# Editing a nanobody against Yersinia type II secretion system protein N

An aspartate, set on a strand between a glycine and a valine, is the most distinctive residue of this site on type II secretion system protein N from Yersinia. The binder is a nanobody (VHH), and the target sequence may represent just one domain of the protein. All structures and binding changes described here are computed predictions, not experimental observations.

Target: MNSIGEIDNAPLYHGDLKLVGVLKHTDESKSIAIIDTGMEQKTYFIGDVIENINIFLVKIFIDKITISDGTTYYSLILLE

Starting nanobody: EVQLVESGGGLVQAGGSLRLSCVASGISIDGKALAWYRQPPGNERDWVATISRSGTYYADSVKGRFTVSRDNAKNTLYLQMNSLEPEDTATYYCWDFRNFIWGQGTLVTVSS

A model of the two together, with the target as the first chain:
Amino acid sequence: MNSIGEIDNAPLYHGDLKLVGVLKHTDESKSIAIIDTGMEQKTYFIGDVIENINIFLVKIFIDKITISDGTTYYSLILLE
Amino acid sequence: EVQLVESGGGLVQAGGSLRLSCVASGISIDGKALAWYRQPPGNERDWVATISRSGTYYADSVKGRFTVSRDNAKNTLYLQMNSLEPEDTATYYCWDFRNFIWGQGTLVTVSS
């Protein structure tokens, strides 16, 4: 199975997380996403986990991120 | 060409320990996010552990028993598995967040 296609084209996330900022860097390990968990806004690097809900950050794009619950990928679109 | 090669799997009795290795080639793992997943027989592939720029993270089912680490000089990701249970039986894969590449996997069988 082509994992890149699943990550790049993941269906929309319908939960409580909101993507409120992205800083895209040419070195992906330095890119960050700012995510509002409903309780706080925090910065995340690729591979980081939102611990209370076991959702982890898979990939950062200019206008969205891909997240996962360990089984399924979802897209989270950057708020205006 | 980027490759990940897992090793260190085998047959072990419950309560035992194993250390898995994932040797990367074609990329440096230094500062990069990498993960371990496992696929139990007849089941979906499940997340196990991640090492990222910020730290290490674990699935609840392995927390306290498994430790992920890396050796940048050997370009190798490790998974130290202690207090193994029959439910840990699976093929273990390493995963590269940057290139979205799986290794071929290494089988761990935990007998009761």

Numbering runs sequentially along each chain and follows no antibody convention. The aspartate is target Asp48, and the nanobody's CDR2 loop lies against it. CDR3 reaches from target Ile46, Phe56 and Val58 to a helix near the target's N-terminus, while framework Trp47 rests on target Val49, Phe56 and Gly70. Each candidate is a single edit of the current lead, meaning the best design so far.

## 1. S54R

Binder Ser54, in CDR2, forms a hydrogen bond with target Asp48. Replacing it with arginine is predicted to be severely damaging, and the starting design remains the current lead.

No reliable bound structure emerges. Arginine beside aspartate suggests a salt bridge, but the long side chain may not fit where a short hydroxyl already reaches its partner.

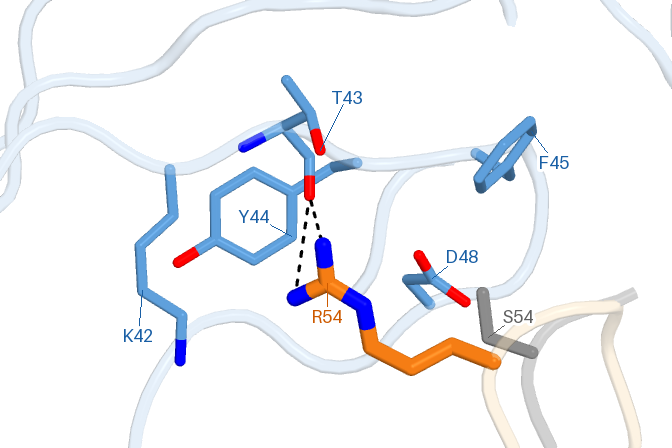
S54R with the old side chain in gray, the new one in orange, and target residues including Tyr44, Phe45 and Asp48 in blue. Throughout, dashed lines are the polar contacts of just the one model drawn; the discussion ignores those that don't recur across predictions.

## 2. R98F

In the binder's CDR3, Arg98 only grazes target Glu28. With phenylalanine here, the candidate is expected to be a much stronger binder, and it becomes the current lead.

The ring lies against target Glu28, Ser29 and Ile46, probably burying surface that the flexible arginine left uncovered. Elsewhere, binder Arg53 gains hydrogen bonds to target Ser29, binder Lys32 trades its hydrogen bond with that serine for packing, and binder Trp47 loses its hold on target Gly70.

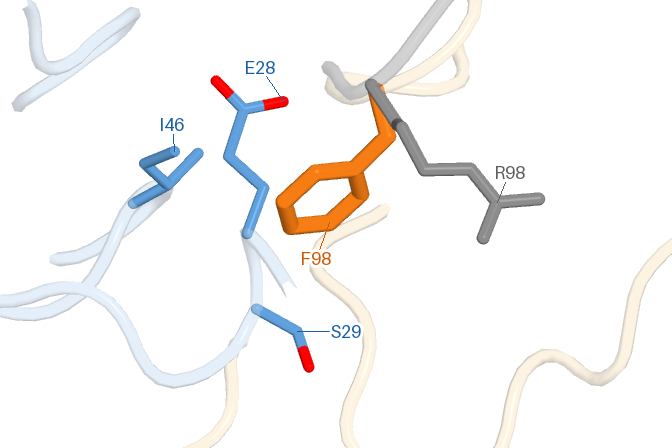
R98F beside target Glu28, Ser29 and Ile46.

## 3. R53S

Binder Arg53, in CDR2, now hydrogen-bonds to the backbone and side chain of target Ser29 and leans on Phe45. Shortening it to serine is predicted to be deleterious, so the edit is dropped.

Serine hardly reaches target Phe45 and makes no bond to Ser29, which likely explains the cost. Binder Trp95 and Trp102 also lose contact with target Asn2.

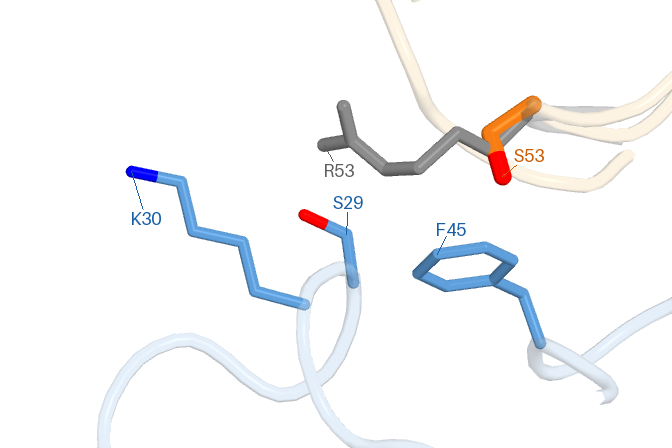
R53S with target Ser29, Lys30 and Phe45.

## 4. T50Y

Thr50 of the binder's CDR2 sits against target Gly47. The tyrosine variant is expected to be a far weaker binder and is set aside.

The complex cannot be modelled with confidence. Because glycine has no side chain, threonine lies close to the target backbone, and there is probably no room for an aromatic ring.

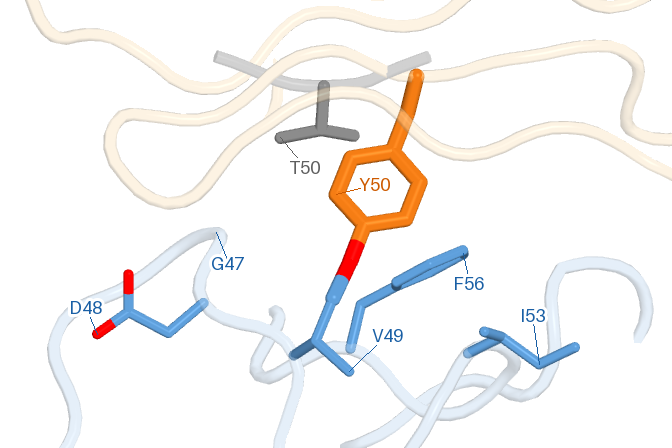
T50Y near target Gly47, Asp48, Val49 and Phe56.

## 5. R53T

This edit puts threonine in place of binder Arg53, the partner of target Ser29 and Phe45. It is predicted to be damaging, and arginine stays.

Like serine, threonine only brushes target Phe45 and appears too short to bond with Ser29. Binder Trp95 exchanges target Asn2 for Ile7, and binder Lys32 comes away from target Ser29.

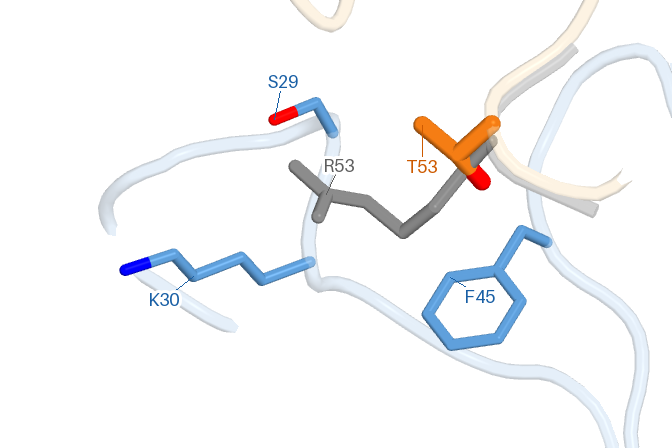
R53T with target Ser29, Lys30 and Phe45.

## 6. S54D

Binder Ser54, hydrogen-bonded to target Asp48, becomes aspartate. The change is predicted to be strongly deleterious and is not kept.

There is no dependable structure to inspect. A reasonable inference is that the edit both removes a hydrogen-bond donor and brings a negative charge up to the target's carboxylate.

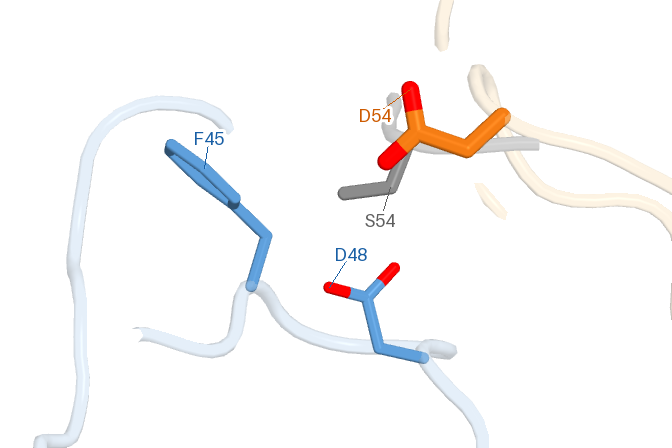
S54D next to target Phe45 and Asp48.

## 7. S52Q

Binder Ser52, also in CDR2, touches target Gly47 and hydrogen-bonds to Asp48. Glutamine here is predicted to be highly damaging, leaving the current lead unchanged.

The nanobody's placement becomes uncertain. Glutamine can donate hydrogen bonds, so the likelier problem is its length in a position so near the target strand.

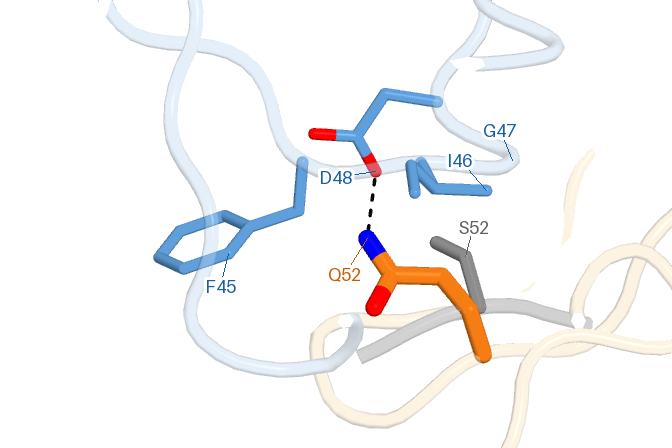
S52Q alongside target Phe45, Ile46, Gly47 and Asp48.

## 8. S54P

Proline replaces binder Ser54 and its hydrogen bond to target Asp48. This candidate is expected to be a much weaker binder, so serine is retained.

No convincing complex is predicted. Proline has neither a hydroxyl nor a backbone NH to offer the aspartate, and its ring may also distort the CDR2 turn.

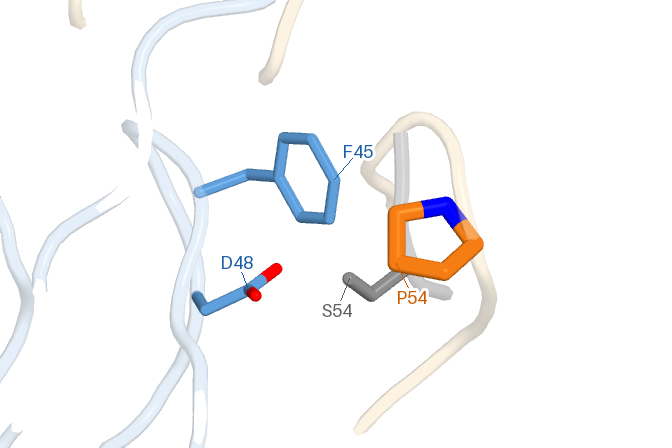
S54P next to target Phe45 and Asp48.

## 9. F97I

Phe97 in the binder's CDR3 covers target Ile46, Gly47, Phe56 and Val58. Exchanging it for isoleucine is predicted to be severely deleterious, and the edit is discarded.

Of that patch, isoleucine reaches only Val58. Binder Lys32 also loses its packing with target Ser29, and binder Arg53 loses a hydrogen bond to it. Hydrophobicity alone seems insufficient here without the breadth of the ring.

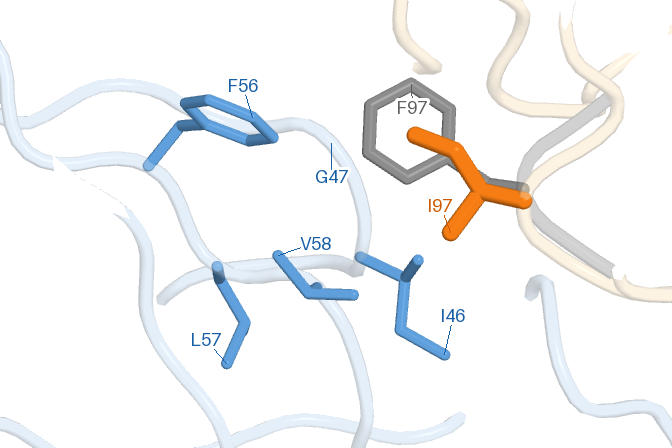
F97I among target Ile46, Gly47, Phe56 and Val58.

## 10. S52H

Histidine takes the place of binder Ser52, which contacts target Gly47 and bonds to Asp48. The edit is predicted to be very damaging and goes no further.

The bound arrangement is too uncertain to read contacts from. Although imidazole can form hydrogen bonds, a rigid ring is plausibly too bulky for this spot.

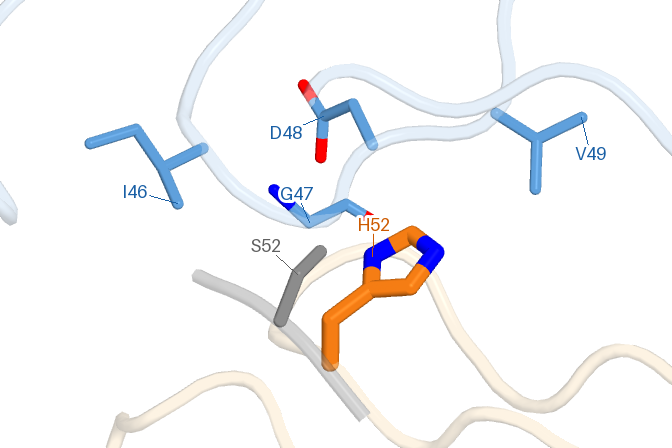
S52H alongside target Ile46, Gly47, Asp48 and Val49.

## 11. S52N

The same binder Ser52, against target Gly47 and Asp48, now becomes asparagine. This is predicted to be beneficial, and the current lead becomes S52N+R98F.

Asparagine keeps the bond to target Asp48 and adds one to the backbone of Ile46. Being a methylene shorter than glutamine, it probably places its amide within reach of both without crowding.

In the binder framework, Asp46 gains a hydrogen bond to target Thr71, and Trp47 recovers its packing and backbone bond with target Gly70. In exchange, binder Lys32 stops packing against target Ser29, binder Arg53 loses its bond to that serine's backbone, and binder Trp95 leaves target Asn2.

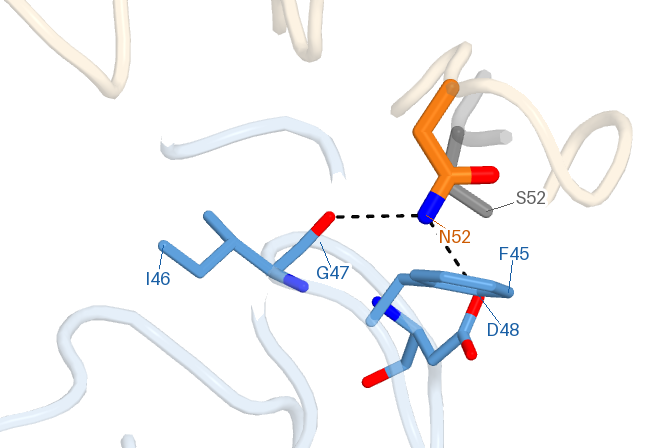
S52N alongside target Phe45, Ile46, Gly47 and Asp48.

## 12. Y57N

Binder Tyr57, in CDR2, hydrogen-bonds to target Asp48 and lies across Asp48 and Val49. An asparagine here is expected to give a far weaker binder, so tyrosine stays.

Asparagine still touches target Val49 but loses Asp48 entirely, presumably for lack of reach. New packing between binder Arg53 and target Ser29 does not make up for it.

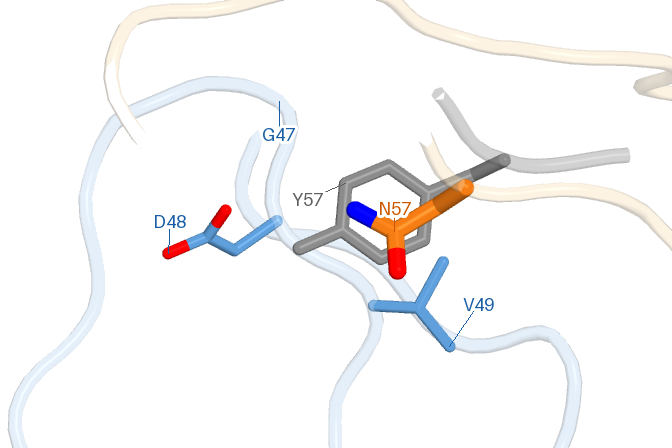
Y57N with target Gly47, Asp48 and Val49.

## 13. F100P

Phe100 in the binder's CDR3 rests on target Ile4, Ile7 and Lys59. Proline at this position is predicted to be advantageous, making S52N+R98F+F100P the current lead.

Proline keeps both target isoleucines, gives up Lys59 and adds packing against Ser3, with which it also forms a backbone-to-backbone hydrogen bond. Having no NH, proline must take part through its carbonyl. Its ring may hold the loop in a shape that presents this carbonyl to the target helix.

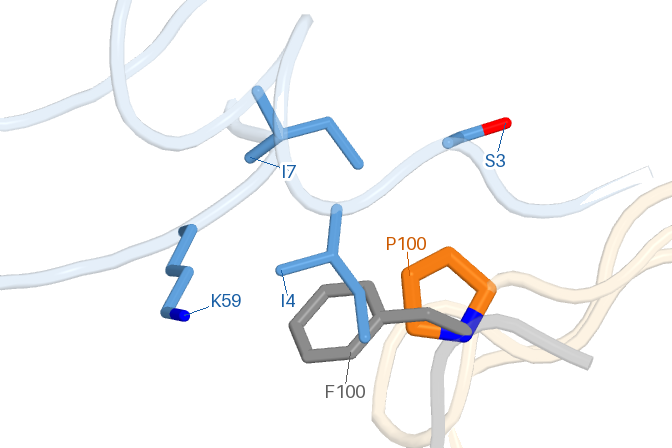
F100P near target Ser3, Ile4, Ile7 and Lys59.

## 14. R53S

Serine again replaces binder Arg53, which in the current lead contacts only target Phe45. The edit is predicted to be neutral and is not carried forward.

As before, serine makes scant contact with target Phe45. The likely difference from candidate 3 is that arginine no longer has hydrogen bonds to target Ser29 to lose. The cost of an edit can thus depend on the design that receives it.

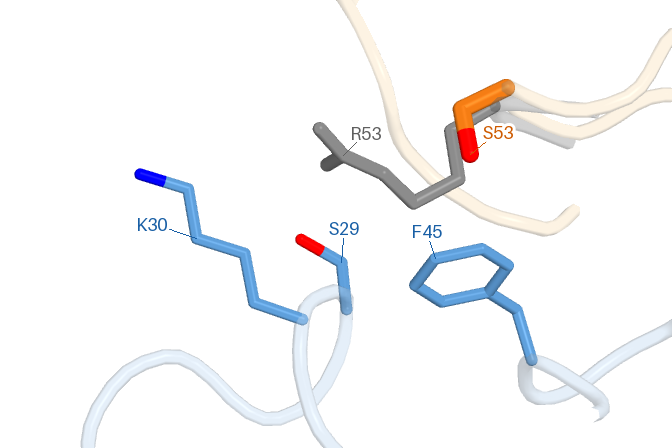
R53S with target Ser29, Lys30 and Phe45.

## 15. T50A

Binder Thr50, lying on target Gly47, is trimmed to alanine. This is predicted to be strongly deleterious, and threonine is retained.

Alanine scarcely meets the glycine. Binder Asn52 picks up that contact, but framework Glu44 and Asp60 lose target Thr71 and Asn54, respectively. Taken with the tyrosine result, this suggests a narrow size window at position 50.

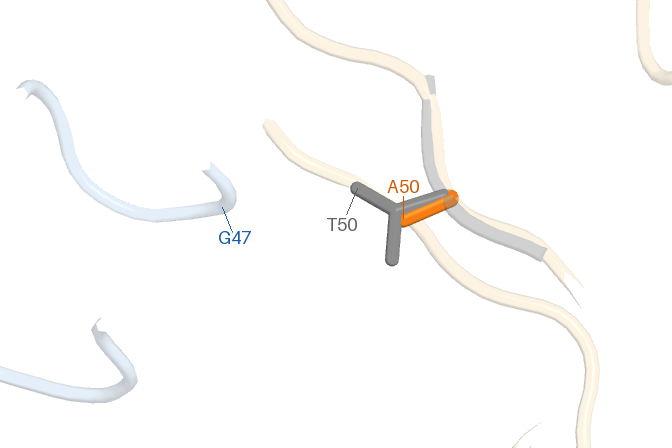
T50A opposite target Gly47.

## 16. P100K

Lysine replaces binder Pro100, which bonds to the backbone of target Ser3 and nestles against Ser3, Ile4 and Ile7. The candidate is expected to be a much weaker binder, so proline stays.

Lysine touches target Ile4 and Lys59, bringing like charges close together. That repulsion and the loss of the Ser3 and Ile7 contacts probably both contribute.

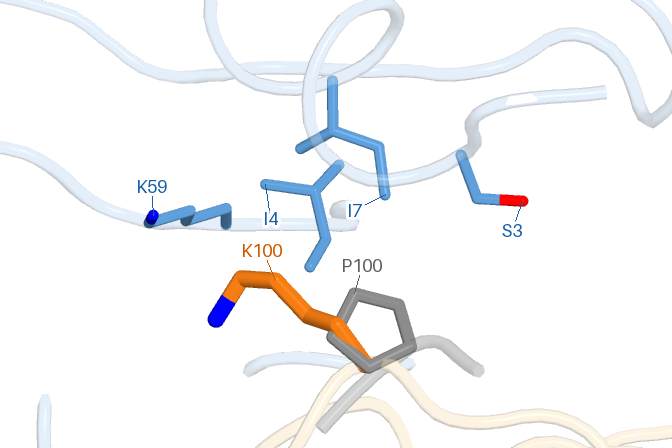
P100K near target Ser3, Ile4, Ile7 and Lys59.

## 17. I101V

Ile101 in the binder's CDR3 makes only glancing contact with target Met1. Valine is predicted to be tolerated, with essentially no change, and the current lead keeps isoleucine.

Valine settles against target Asn2. The position seems peripheral enough that these similar side chains serve about equally well.

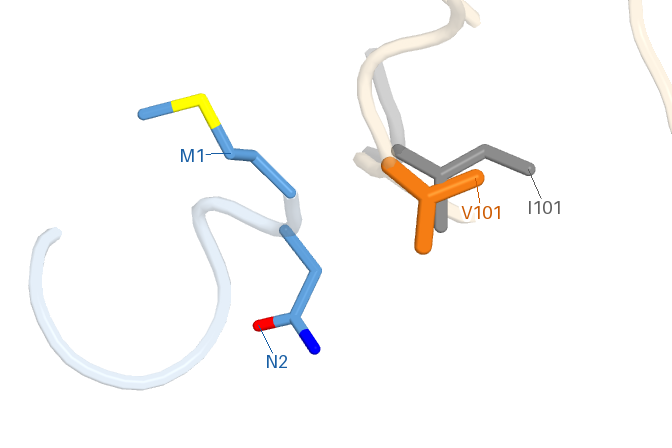
I101V beside target Met1 and Asn2.

## 18. F97I

Binder Phe97 still spans target Ile46, Gly47, Phe56 and Val58, and isoleucine now replaces it with S52N and F100P present. The edit is again predicted to be severely damaging and is dropped.

This time no trustworthy complex is obtained. The intervening edits apparently do nothing to relieve the need for the ring.

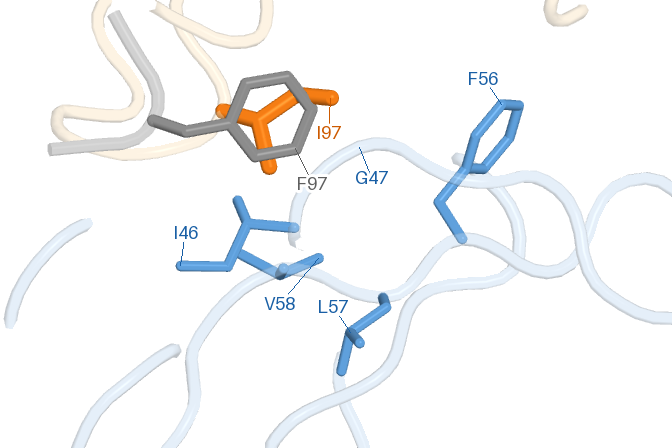
F97I among target Ile46, Gly47, Phe56 and Val58.

## 19. N52I

Binder Asn52 hydrogen-bonds to target Asp48 and the backbone of Ile46. Changing it to isoleucine is predicted to be highly deleterious, and asparagine stays.

The nanobody can no longer be placed reliably. Isoleucine is not much larger than asparagine, but its branched, nonpolar side chain can make neither bond and may shield the target's carboxylate from water.

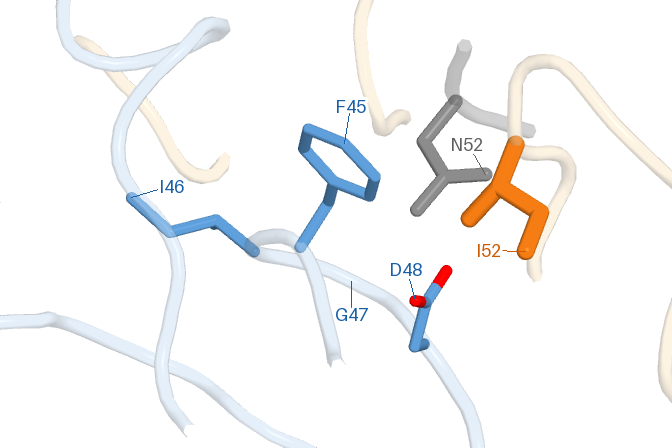
N52I alongside target Phe45, Ile46, Gly47 and Asp48.

## The final design

The best design is candidate 13, S52N+R98F+F100P. It is expected to be a much stronger binder than the starting nanobody, and its interface is modelled with confidence.

Final nanobody: EVQLVESGGGLVQAGGSLRLSCVASGISIDGKALAWYRQPPGNERDWVATINRSGTYYADSVKGRFTVSRDNAKNTLYLQMNSLEPEDTATYYCWDFFNPIWGQGTLVTVSS

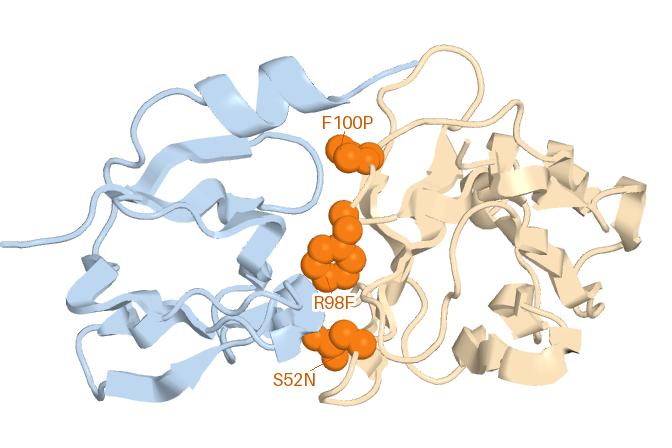
The whole final complex, with the target in pale blue, the binder in pale orange, and side chains that differ from the start as orange spheres.

## What this target wants from a binder

Around target Asp48, the predictions favor neutral hydrogen-bond donors of suitable length: Asn52, Ser54 and Tyr57 on the binder. Serine also serves at 52, though less well. Against target Gly47, binder position 50 prefers threonine to either alanine or tyrosine.

In CDR3, they favor phenylalanine at 97, spanning target Ile46, Gly47, Phe56 and Val58, and another at 98, covering target Glu28, Ser29 and Ile46. Proline at 100 suits the target's N-terminal helix, combining nonpolar packing with a backbone hydrogen bond. Framework Trp47 and Trp102 also make backbone bonds to the target, but neither is tested by an edit.

There is some freedom at binder position 101, and at 53 when its arginine is not bonded to target Ser29. The predictions argue against long, bulky or nonpolar side chains at 52, charge or proline at 54, shortening the aromatic residues at 57 and 97, and a positive charge at 100 beside target Lys59.